We began with a nanobody directed at a Nocardia toxin of the RelE family, part of a type II toxin-antitoxin system.

Target sequence: MKYRFEWDPAARRELRAIALADARRILLAITALGEDPYAPELDVRKLTGADELYRLLVGRFRVIYRVDNGILVILVVAVGWRRDIYRGL

Starting nanobody: EVQLVESGGGLVQTGDSLRLSCAASGSVDIGYYVAWFRQAPGKQRELVARVIGGGSPEYADFAKVRFTISRDTAKQTVYLQMSSLRPEDTAVYYCAVYQGIRTYWGQGTQVTVSS

Co-folded model of the target and the binder:
Amino acid sequence: MKYRFEWDPAARRELRAIALADARRILLAITALGEDPYAPELDVRKLTGADELYRLLVGRFRVIYRVDNGILVILVVAVGWRRDIYRGL
Amino acid sequence: EVQLVESGGGLVQTGDSLRLSCAASGSVDIGYYVAWFRQAPGKQRELVARVIGGGSPEYADFAKVRFTISRDTAKQTVYLQMSSLRPEDTAVYYCAVYQGIRTYWGQGTQVTVSS
């Protein structure tokens, strides 16, 4: 695994509040970031410019993270329901 | 209002030591992800040191032996102890705090190291 993971305390609390089956799916999807956070098969989008802030979609959930290429760390900063899932209906 | 204020910079000679301070005010929490960066004239801003959570401090190669990051959560202050300073350490030094999706930056403190 090329990158190691760190979790902002808020993101840890958010993950714990999610049902176990969904949390497992989210964790499996996040593991793929560790191999290559830029892989084209990942549903990833950059949210801001130089801040290295990204969003990964996992079903109806959204994972927000930072990539630090200097020390090869992915920092998960938020996990929650994808608001856009319901807005598009 | 959130503010980070660096201090402790100045003009020193090669071989000297300095301790930089970064005072946090407002709702900024220095207890999780703090870092020091520097920017020399004509160069890009570069990482010096960081601490994430309860993990060990991480340093850029040029800082590993000579610099130490620490923090005092009671005083809401982050420190950078610099020793064996060299002219190539001349830069503006910035502290940063990453809190959720927000990044807080100070305005910087100048360190100048003469031969």
């Amino acid at each position: 695994m090329k990158y190691r993971f760190e979790w902002d305390p808020a993101a840890r609390r958010e993950l714990r509040a999610i049902a176990l089956a969904d949390a497992r799916r989210i964790l499996l999807a996040i593991t793929a970031l560790g191999e290559d956070p830029y892989a084209p098969e990942l549903d990833v989008r950059k949210l801001t410019g130089a801040d290295e802030l990204y969003r990964l979609l996992v079903g109806r959930f959204r994972v927000i993270y930072r990539v630090d290429n200097g020390i090869l760390v992915i920092l998960v900063v938020a996990v929650g329901w994808r608001r856009d899932i319901y807005r598009g209906l | 209002e959130v503010q980070l204020v660096e201090s402790g910079g100045g003009l020193v000679q090669t071989g000297d030591s300095l301790r930089l301070s970064c005072a946090a005010s407002g709702s900024v929490d220095i207890g999780y992800y703090v870092a020091w960066f520097r920017q020399a004239p004509g160069k890009q801003r570069e990482l010096v040191a960081r601490v994430i959570g309860g993990g060990s401090p991480e340093y850029a190669d040029f800082a590993k032996v000579r610099f130490t990051i620490s923090r005092d959560t009671a005083k809401q202050t982050v420190y950078l102890q610099m020793s064996s300073l060299r002219p190539e350490d001349t830069a503006v030094y910035y502290c940063a705090v990453y809190q959720g999706i927000r990044t807080y930056w100070g305005q910087g403190t100048q360190v100048t190291v003469s031969s």

Every structure and verdict on binding here was computed, and none was checked by experiment. Residues are numbered sequentially along each chain, without an antibody numbering scheme.

The nanobody started with all three CDR loops on the target. In CDR1, Y32 hydrogen-bonded to the backbone of target W7 and D8, and both Y32 and Y33 rested on target L75. In CDR2, R50 and E58 formed salt bridges with target D68 and R4, while I52 lay against target E6. In CDR3, Y98, I101 and T103 gathered around target R66, and the backbone of G100 bonded to target D8.

## Design 1: Y98N and G100A

Our model suggested that Y98N with G100A plainly hindered recognition of the target. Y98 had leaned on target R66 and G100 had bonded to target D8, but the variant found no reliable pose. Losing the ring or restricting glycine's flexibility could have been responsible.

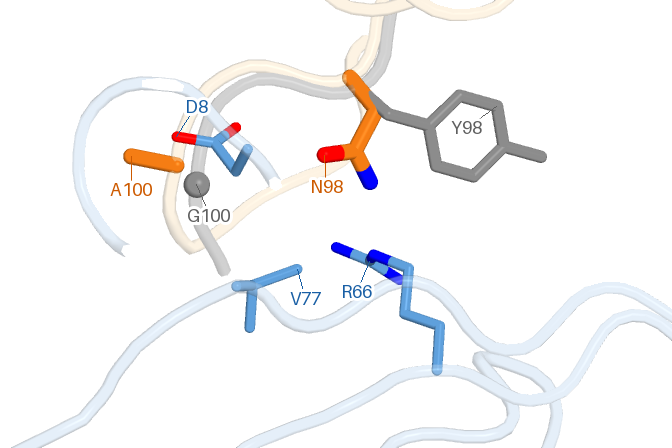
Y98N and G100A overlaid on the earlier pose near target D8, R66 and V77, with old side chains gray, new ones orange and target residues blue. Only one of the repeated predictions is pictured each time, with dashes for its possible hydrogen bonds; the text counts only contacts that most of the models share.

## Design 2: G54S and G100R

After G54S and G100R, the binder was predicted to bind tighter. Where glycine had offered only its backbone, R100 formed a salt bridge with target E14, bonded to the target's V77 backbone and lay against its A10 and L89. Binder I101 also reached target L53. Position 54 made no lasting contact either way, so arginine seemed the likelier contributor. Both swaps entered the running best.

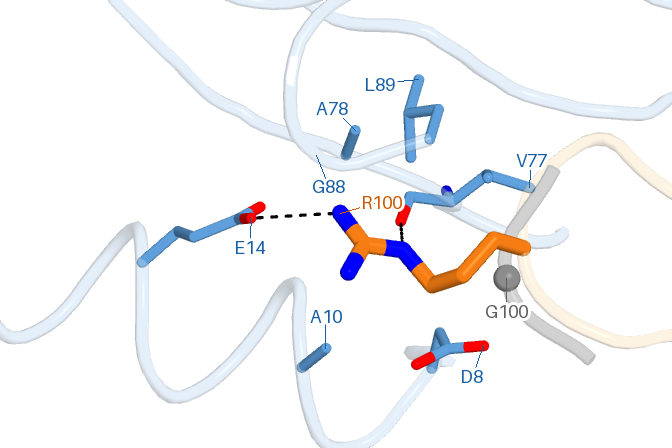
G100R among target D8, A10, E14, V77 and L89.

## Design 3: R50S and I52K

Honestly, the R50S and I52K mutant looked like a large step backward in predicted binding. No dependable pose emerged. Serine could not reproduce R50's salt bridge to target D68, and lysine put a charge where I52 had offered a nonpolar surface to target E6.

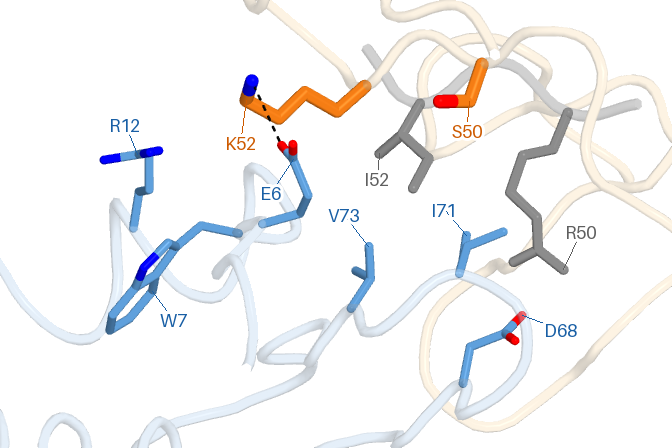
R50S and I52K near target E6, D68, I71 and V73.

## Design 4: Y32H and R100E

With Y32H and R100E in place, the target was predicted to be engaged far worse than by the running best. The model could not settle on a pose. Glutamate may have been repelled by target E14, arginine's former partner, though histidine also shrank the ring that had covered target W7 through P9.

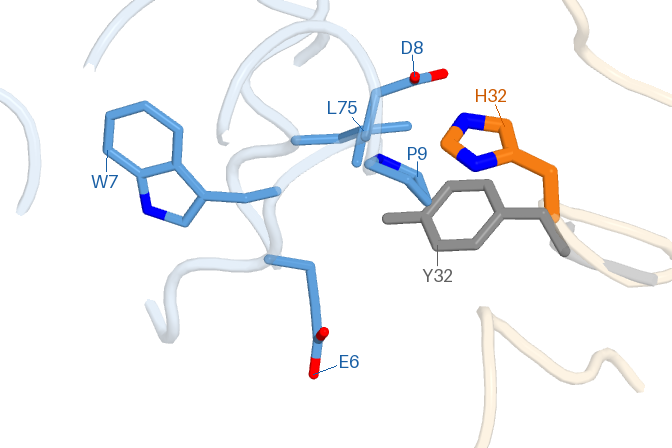
Y32H laid onto the earlier pose beside target W7, D8, P9 and L75.

## Design 5: R50K and E58A

With R50K and E58A in place, predicted binding rose. K50 preserved the salt bridge to target D68 and the contact with target I71. E58 had by then been resting on I71, which alanine only grazed. Nearby, binder I52 gained target D68, and binder S54 bonded to target E6 through both side chain and backbone, although Y32 lost its bond to target W7. A better-seated CDR2 may explain the gain, and both swaps were carried forward.

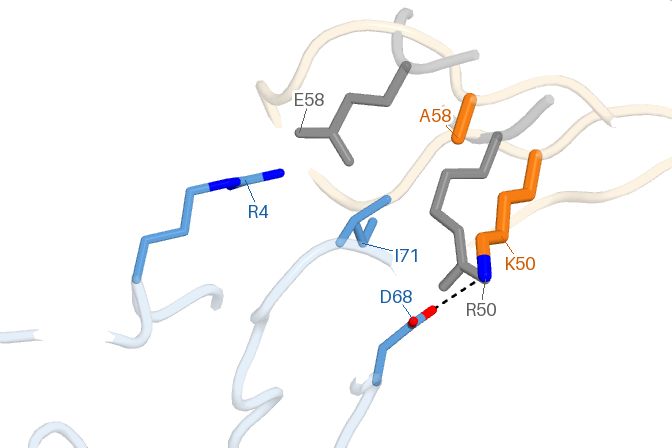
R50K and E58A beside target R4, D68 and I71.

## Design 6: S54D and R100G

Our model suggested that S54D with R100G plainly weakened recognition. D54 lost serine's bonds to target E6, perhaps through repulsion between acids. G100 kept the backbone bond to target D8 but surrendered everything the arginine side chain had reached. New bonds from binder Y32 to target E6 and W7 evidently did not compensate.

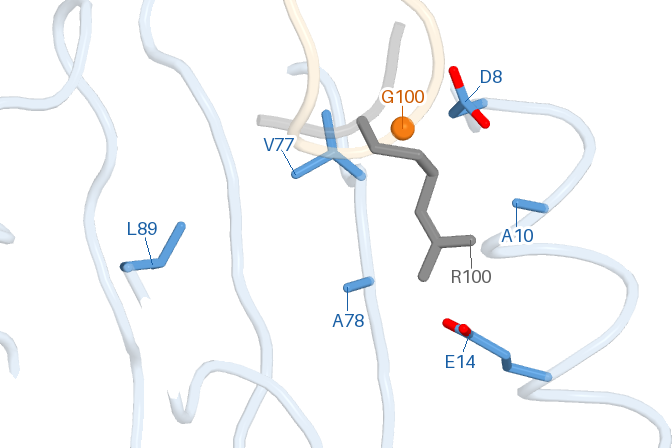
R100G near target D8, A10, E14, V77 and L89.

## Design 7: D29I and Y33H

After D29I and Y33H, the binder was expected to bind about as before. Neither residue at position 29 held on to the target, and H33 rested on target L75 as tyrosine had, suggesting a smaller ring sufficed. The running best was unchanged.

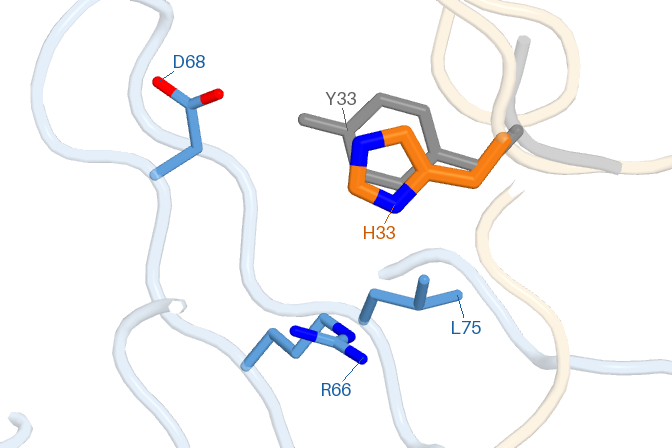
Y33H near target R66, D68 and L75.

## Design 8: Y32I and T103I

Honestly, the Y32I and T103I mutant looked like a large improvement in predicted binding. By this stage Y32 lay only against target P9, whereas I32 nestled against target D8, P9 and L75. I103 merely brushed target D51 and R66, and the backbone of binder I52 gained a bond to target R4. The compact isoleucine at 32 may have fitted more snugly, but neither swap was tested alone. Both joined the running best.

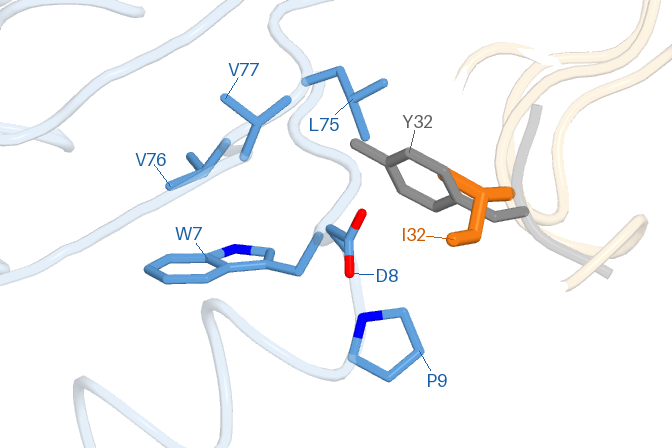
Y32I beside target W7, D8, P9 and L75.

## Design 9: I32R and R100V

With I32R and R100V in place, modelled engagement was far poorer than for the running best. No convincing pose remained. Arginine brought a charge to the largely nonpolar patch at target P9 and L75, while valine had neither the reach nor the charge to pair with target E14.

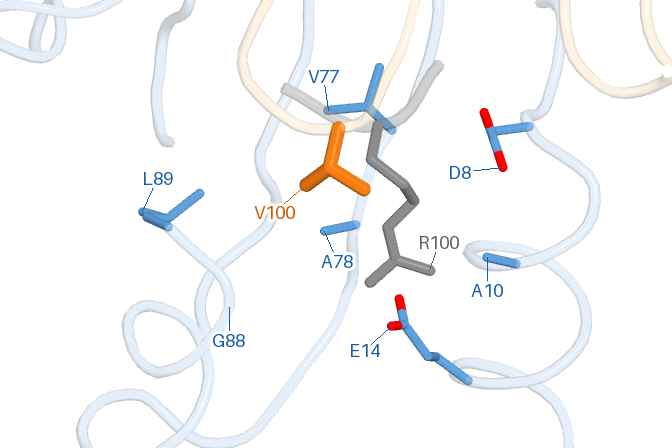
R100V near target A10, E14, V77 and L89.

## Design 10: G53H and R102H

With G53H and R102H in place, predicted binding plainly fell. H53 bonded to and pressed against target E6, which glycine had only skimmed, and position 102 stayed peripheral. But the backbone bonds from binder I52 to target R4 and from binder S54 to target E6 vanished, as did I32's contact with target D8. A side chain at 53 may have displaced the loop.

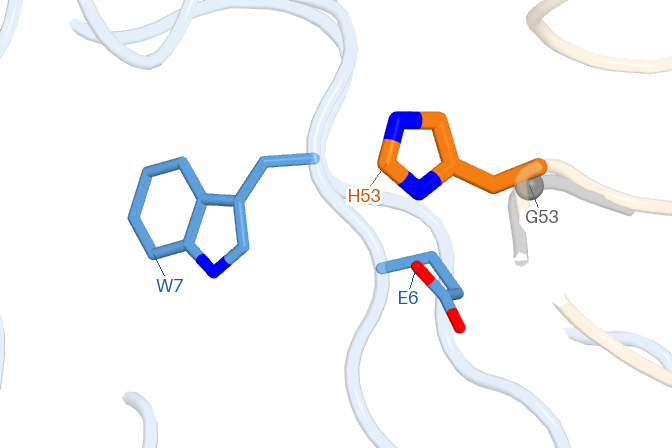
G53H beside target E6 and W7.

## Design 11: I32F and S54G

Our model suggested that I32F with S54G plainly hindered recognition. F32 spread further than isoleucine, adding target E6 and W7. However, G54 lost serine's bonds to E6, and binder I52 let go of target R4, D68 and V73. Broader CDR1 contact apparently could not offset a looser CDR2.

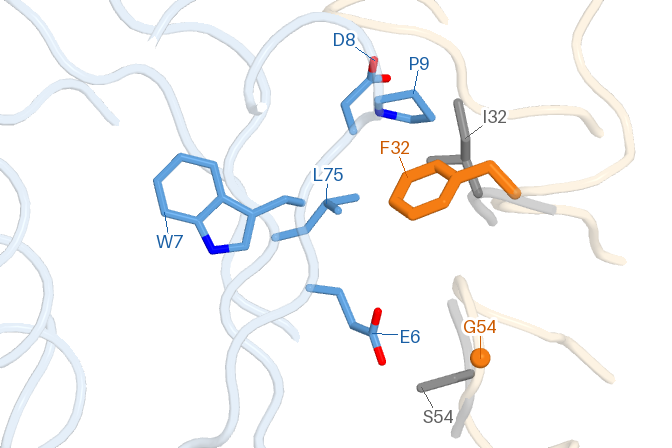
I32F and S54G near target E6, W7, D8, P9 and L75.

## Design 12: G53S and S54N

After G53S and S54N, the binder was predicted to bind more loosely. S53 gained a hydrogen bond to target E6, but N54 kept no stable contact, and binder I52 and I32 lost target R4 and D8, respectively. This echoed G53H, hinting that the loop sat best with glycine at 53.

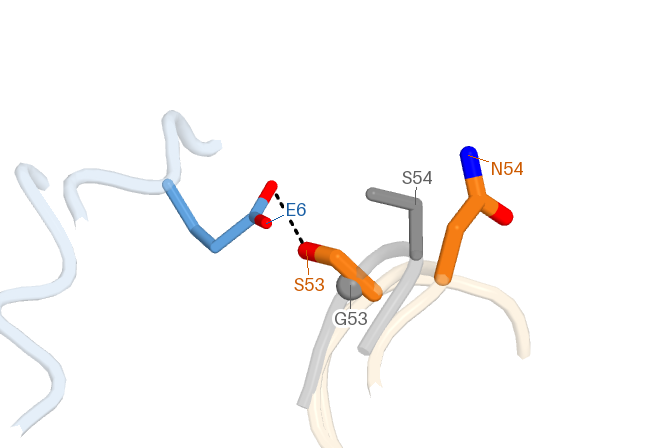
G53S and S54N beside target E6.

## Design 13: D29T and K50V

Honestly, the D29T and K50V mutant looked like a major setback in the prediction. Position 29 had little contact to lose, but the short, neutral valine forfeited the salt bridge to target D68, probably the main cost. Binder Y33 picked up a bond to D68, while I32 slipped off target D8 and P9.

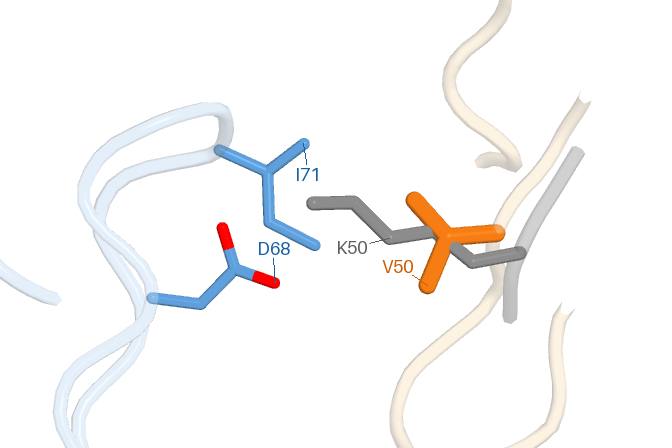
K50V beside target D68 and I71.

## Design 14: I52T and R100Y

With I52T and R100Y in place, the target was expected to be held far less well than by the running best. The smaller T52 retained target E6 but lost R4, D68, I71 and V73. Y100 lay against target A10, V77 and A78 and hydrogen-bonded to E14, yet could form no salt bridge. Either loss could have mattered.

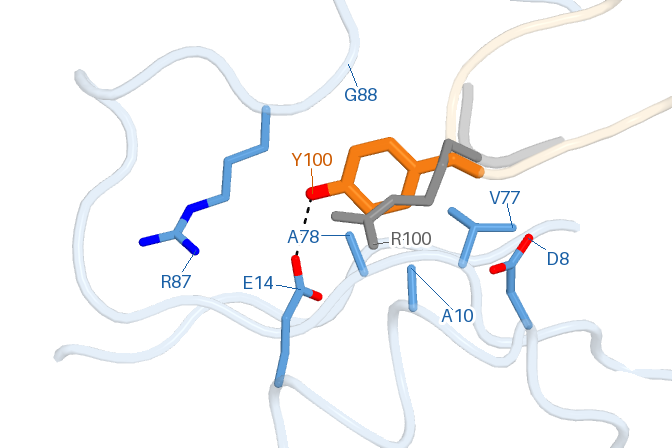
R100Y among target D8, A10, E14, V77 and A78.

## Design 15: Y98Q and I101F

With Y98Q and I101F in place, computed binding fell sharply. Q98 added a hydrogen bond to target R66, and F101 reached target I64, V77 and A78 while keeping L53 and losing L89. Yet binder positions 100 and 101 both lost their backbone bonds to target R66. The bulkier ring may have pushed CDR3 out of position.

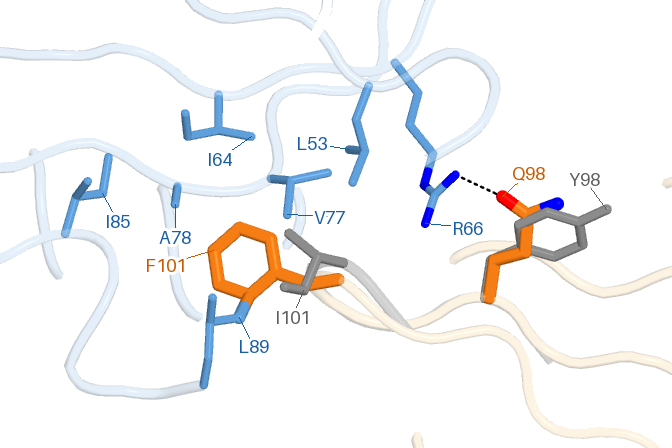
Y98Q and I101F near target L53, I64, R66, V77 and A78.

## Design 16: R100E and I103K

Our model suggested that R100E with I103K severely hindered recognition. As with the earlier R100E variant, no trustworthy pose appeared. I103 had scarcely met the target, so the likelier cause was an acid facing target D8 and E14.

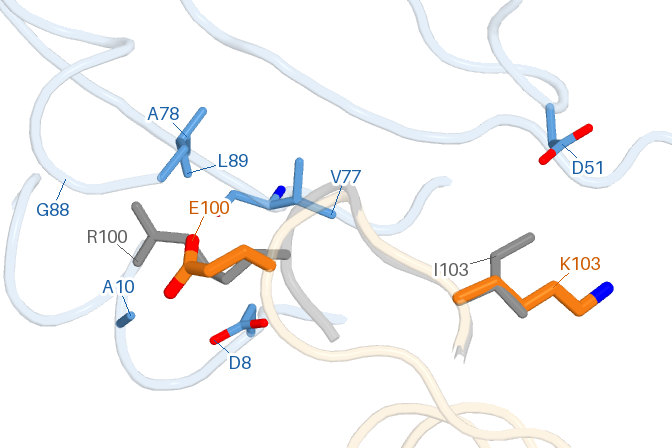
R100E and I103K laid onto the earlier pose near target D8, A10, D51 and L89.

## Design 17: I52D and Y98W

After I52D and Y98W, the binder was expected to bind far more loosely. Its placement became uncertain. Aspartate put a negative charge near target E6 and D68 and removed nonpolar contact with I71 and V73, while tryptophan may have crowded target R66.

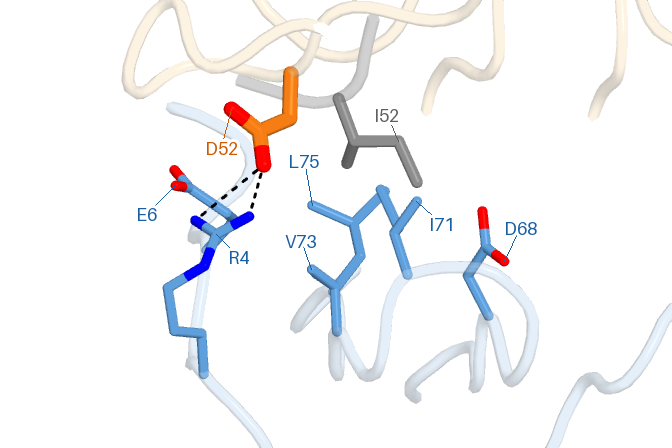
I52D near target E6, D68, I71 and V73.

## Design 18: I52H and I101W

Honestly, the I52H and I101W mutant looked like a long step backward for predicted binding. There was no credible pose to inspect. Rings had replaced both isoleucines, one against target I71 and V73, the other against target L53 and L89, and either may have fitted poorly.

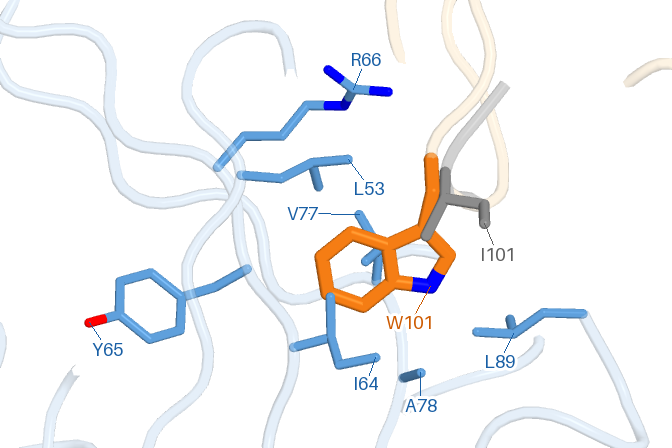
I101W laid onto the earlier pose near target L53, I64, R66 and L89.

## Design 19: Y33F and I52F

With Y33F and I52F in place, predicted engagement was far worse than for the running best. F33 still rested on target L75. F52 kept target E6, I71 and V73 but lost R4 and D68, while binder I32 and S54 also shed contacts. Since position 33 had tolerated histidine, the shape at 52 seemed the likelier problem.

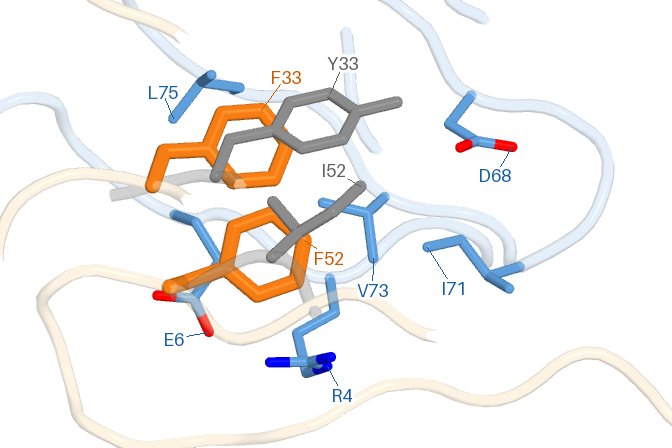
Y33F and I52F near target R4, E6, D68, I71, V73 and L75.

## What the target wanted

The overall best was design 8, carrying Y32I, R50K, G54S, E58A, G100R and T103I. It had a confidently modelled interface and was predicted to bind far better than the start.

Its sequence: EVQLVESGGGLVQTGDSLRLSCAASGSVDIGIYVAWFRQAPGKQRELVAKVIGSGSPAYADFAKVRFTISRDTAKQTVYLQMSSLRPEDTAVYYCAVYQRIRIYWGQGTQVTVSS

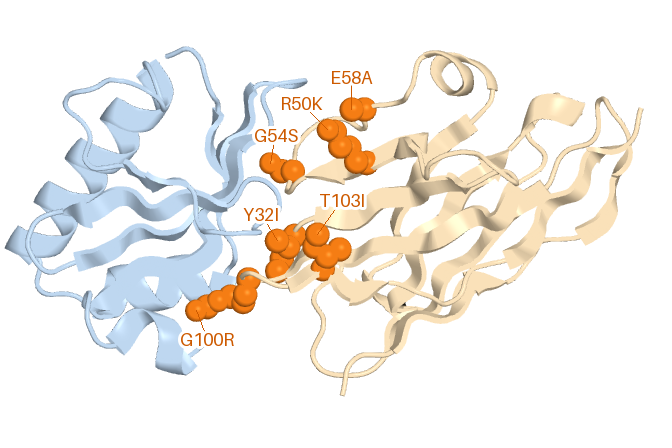
The whole final complex, with the target pale blue, the binder pale orange and side chains that differ from the start as orange spheres.

Because swaps came in pairs, each preference remains an inference. The predictions favored positive charges facing the target's acids: arginine at binder 100 for E14, and lysine or arginine at 50 for D68. They favored isoleucine at 32 against target P9 and L75, at 52 against I71 and V73, and at 101 against L53 and L89. Glycine at 53 and serine at 54 suited the approach to target E6, and tyrosine at 98 suited target R66. Binder positions 29 and 33 appeared more forgiving.

The predictions disfavored acids at binder 52, 54 or 100, loss of the charge at 50, and rings at 52 or 101. They also argued against new side-chain contacts that came at the cost of the binder's backbone bonds to target R4, E6 and R66.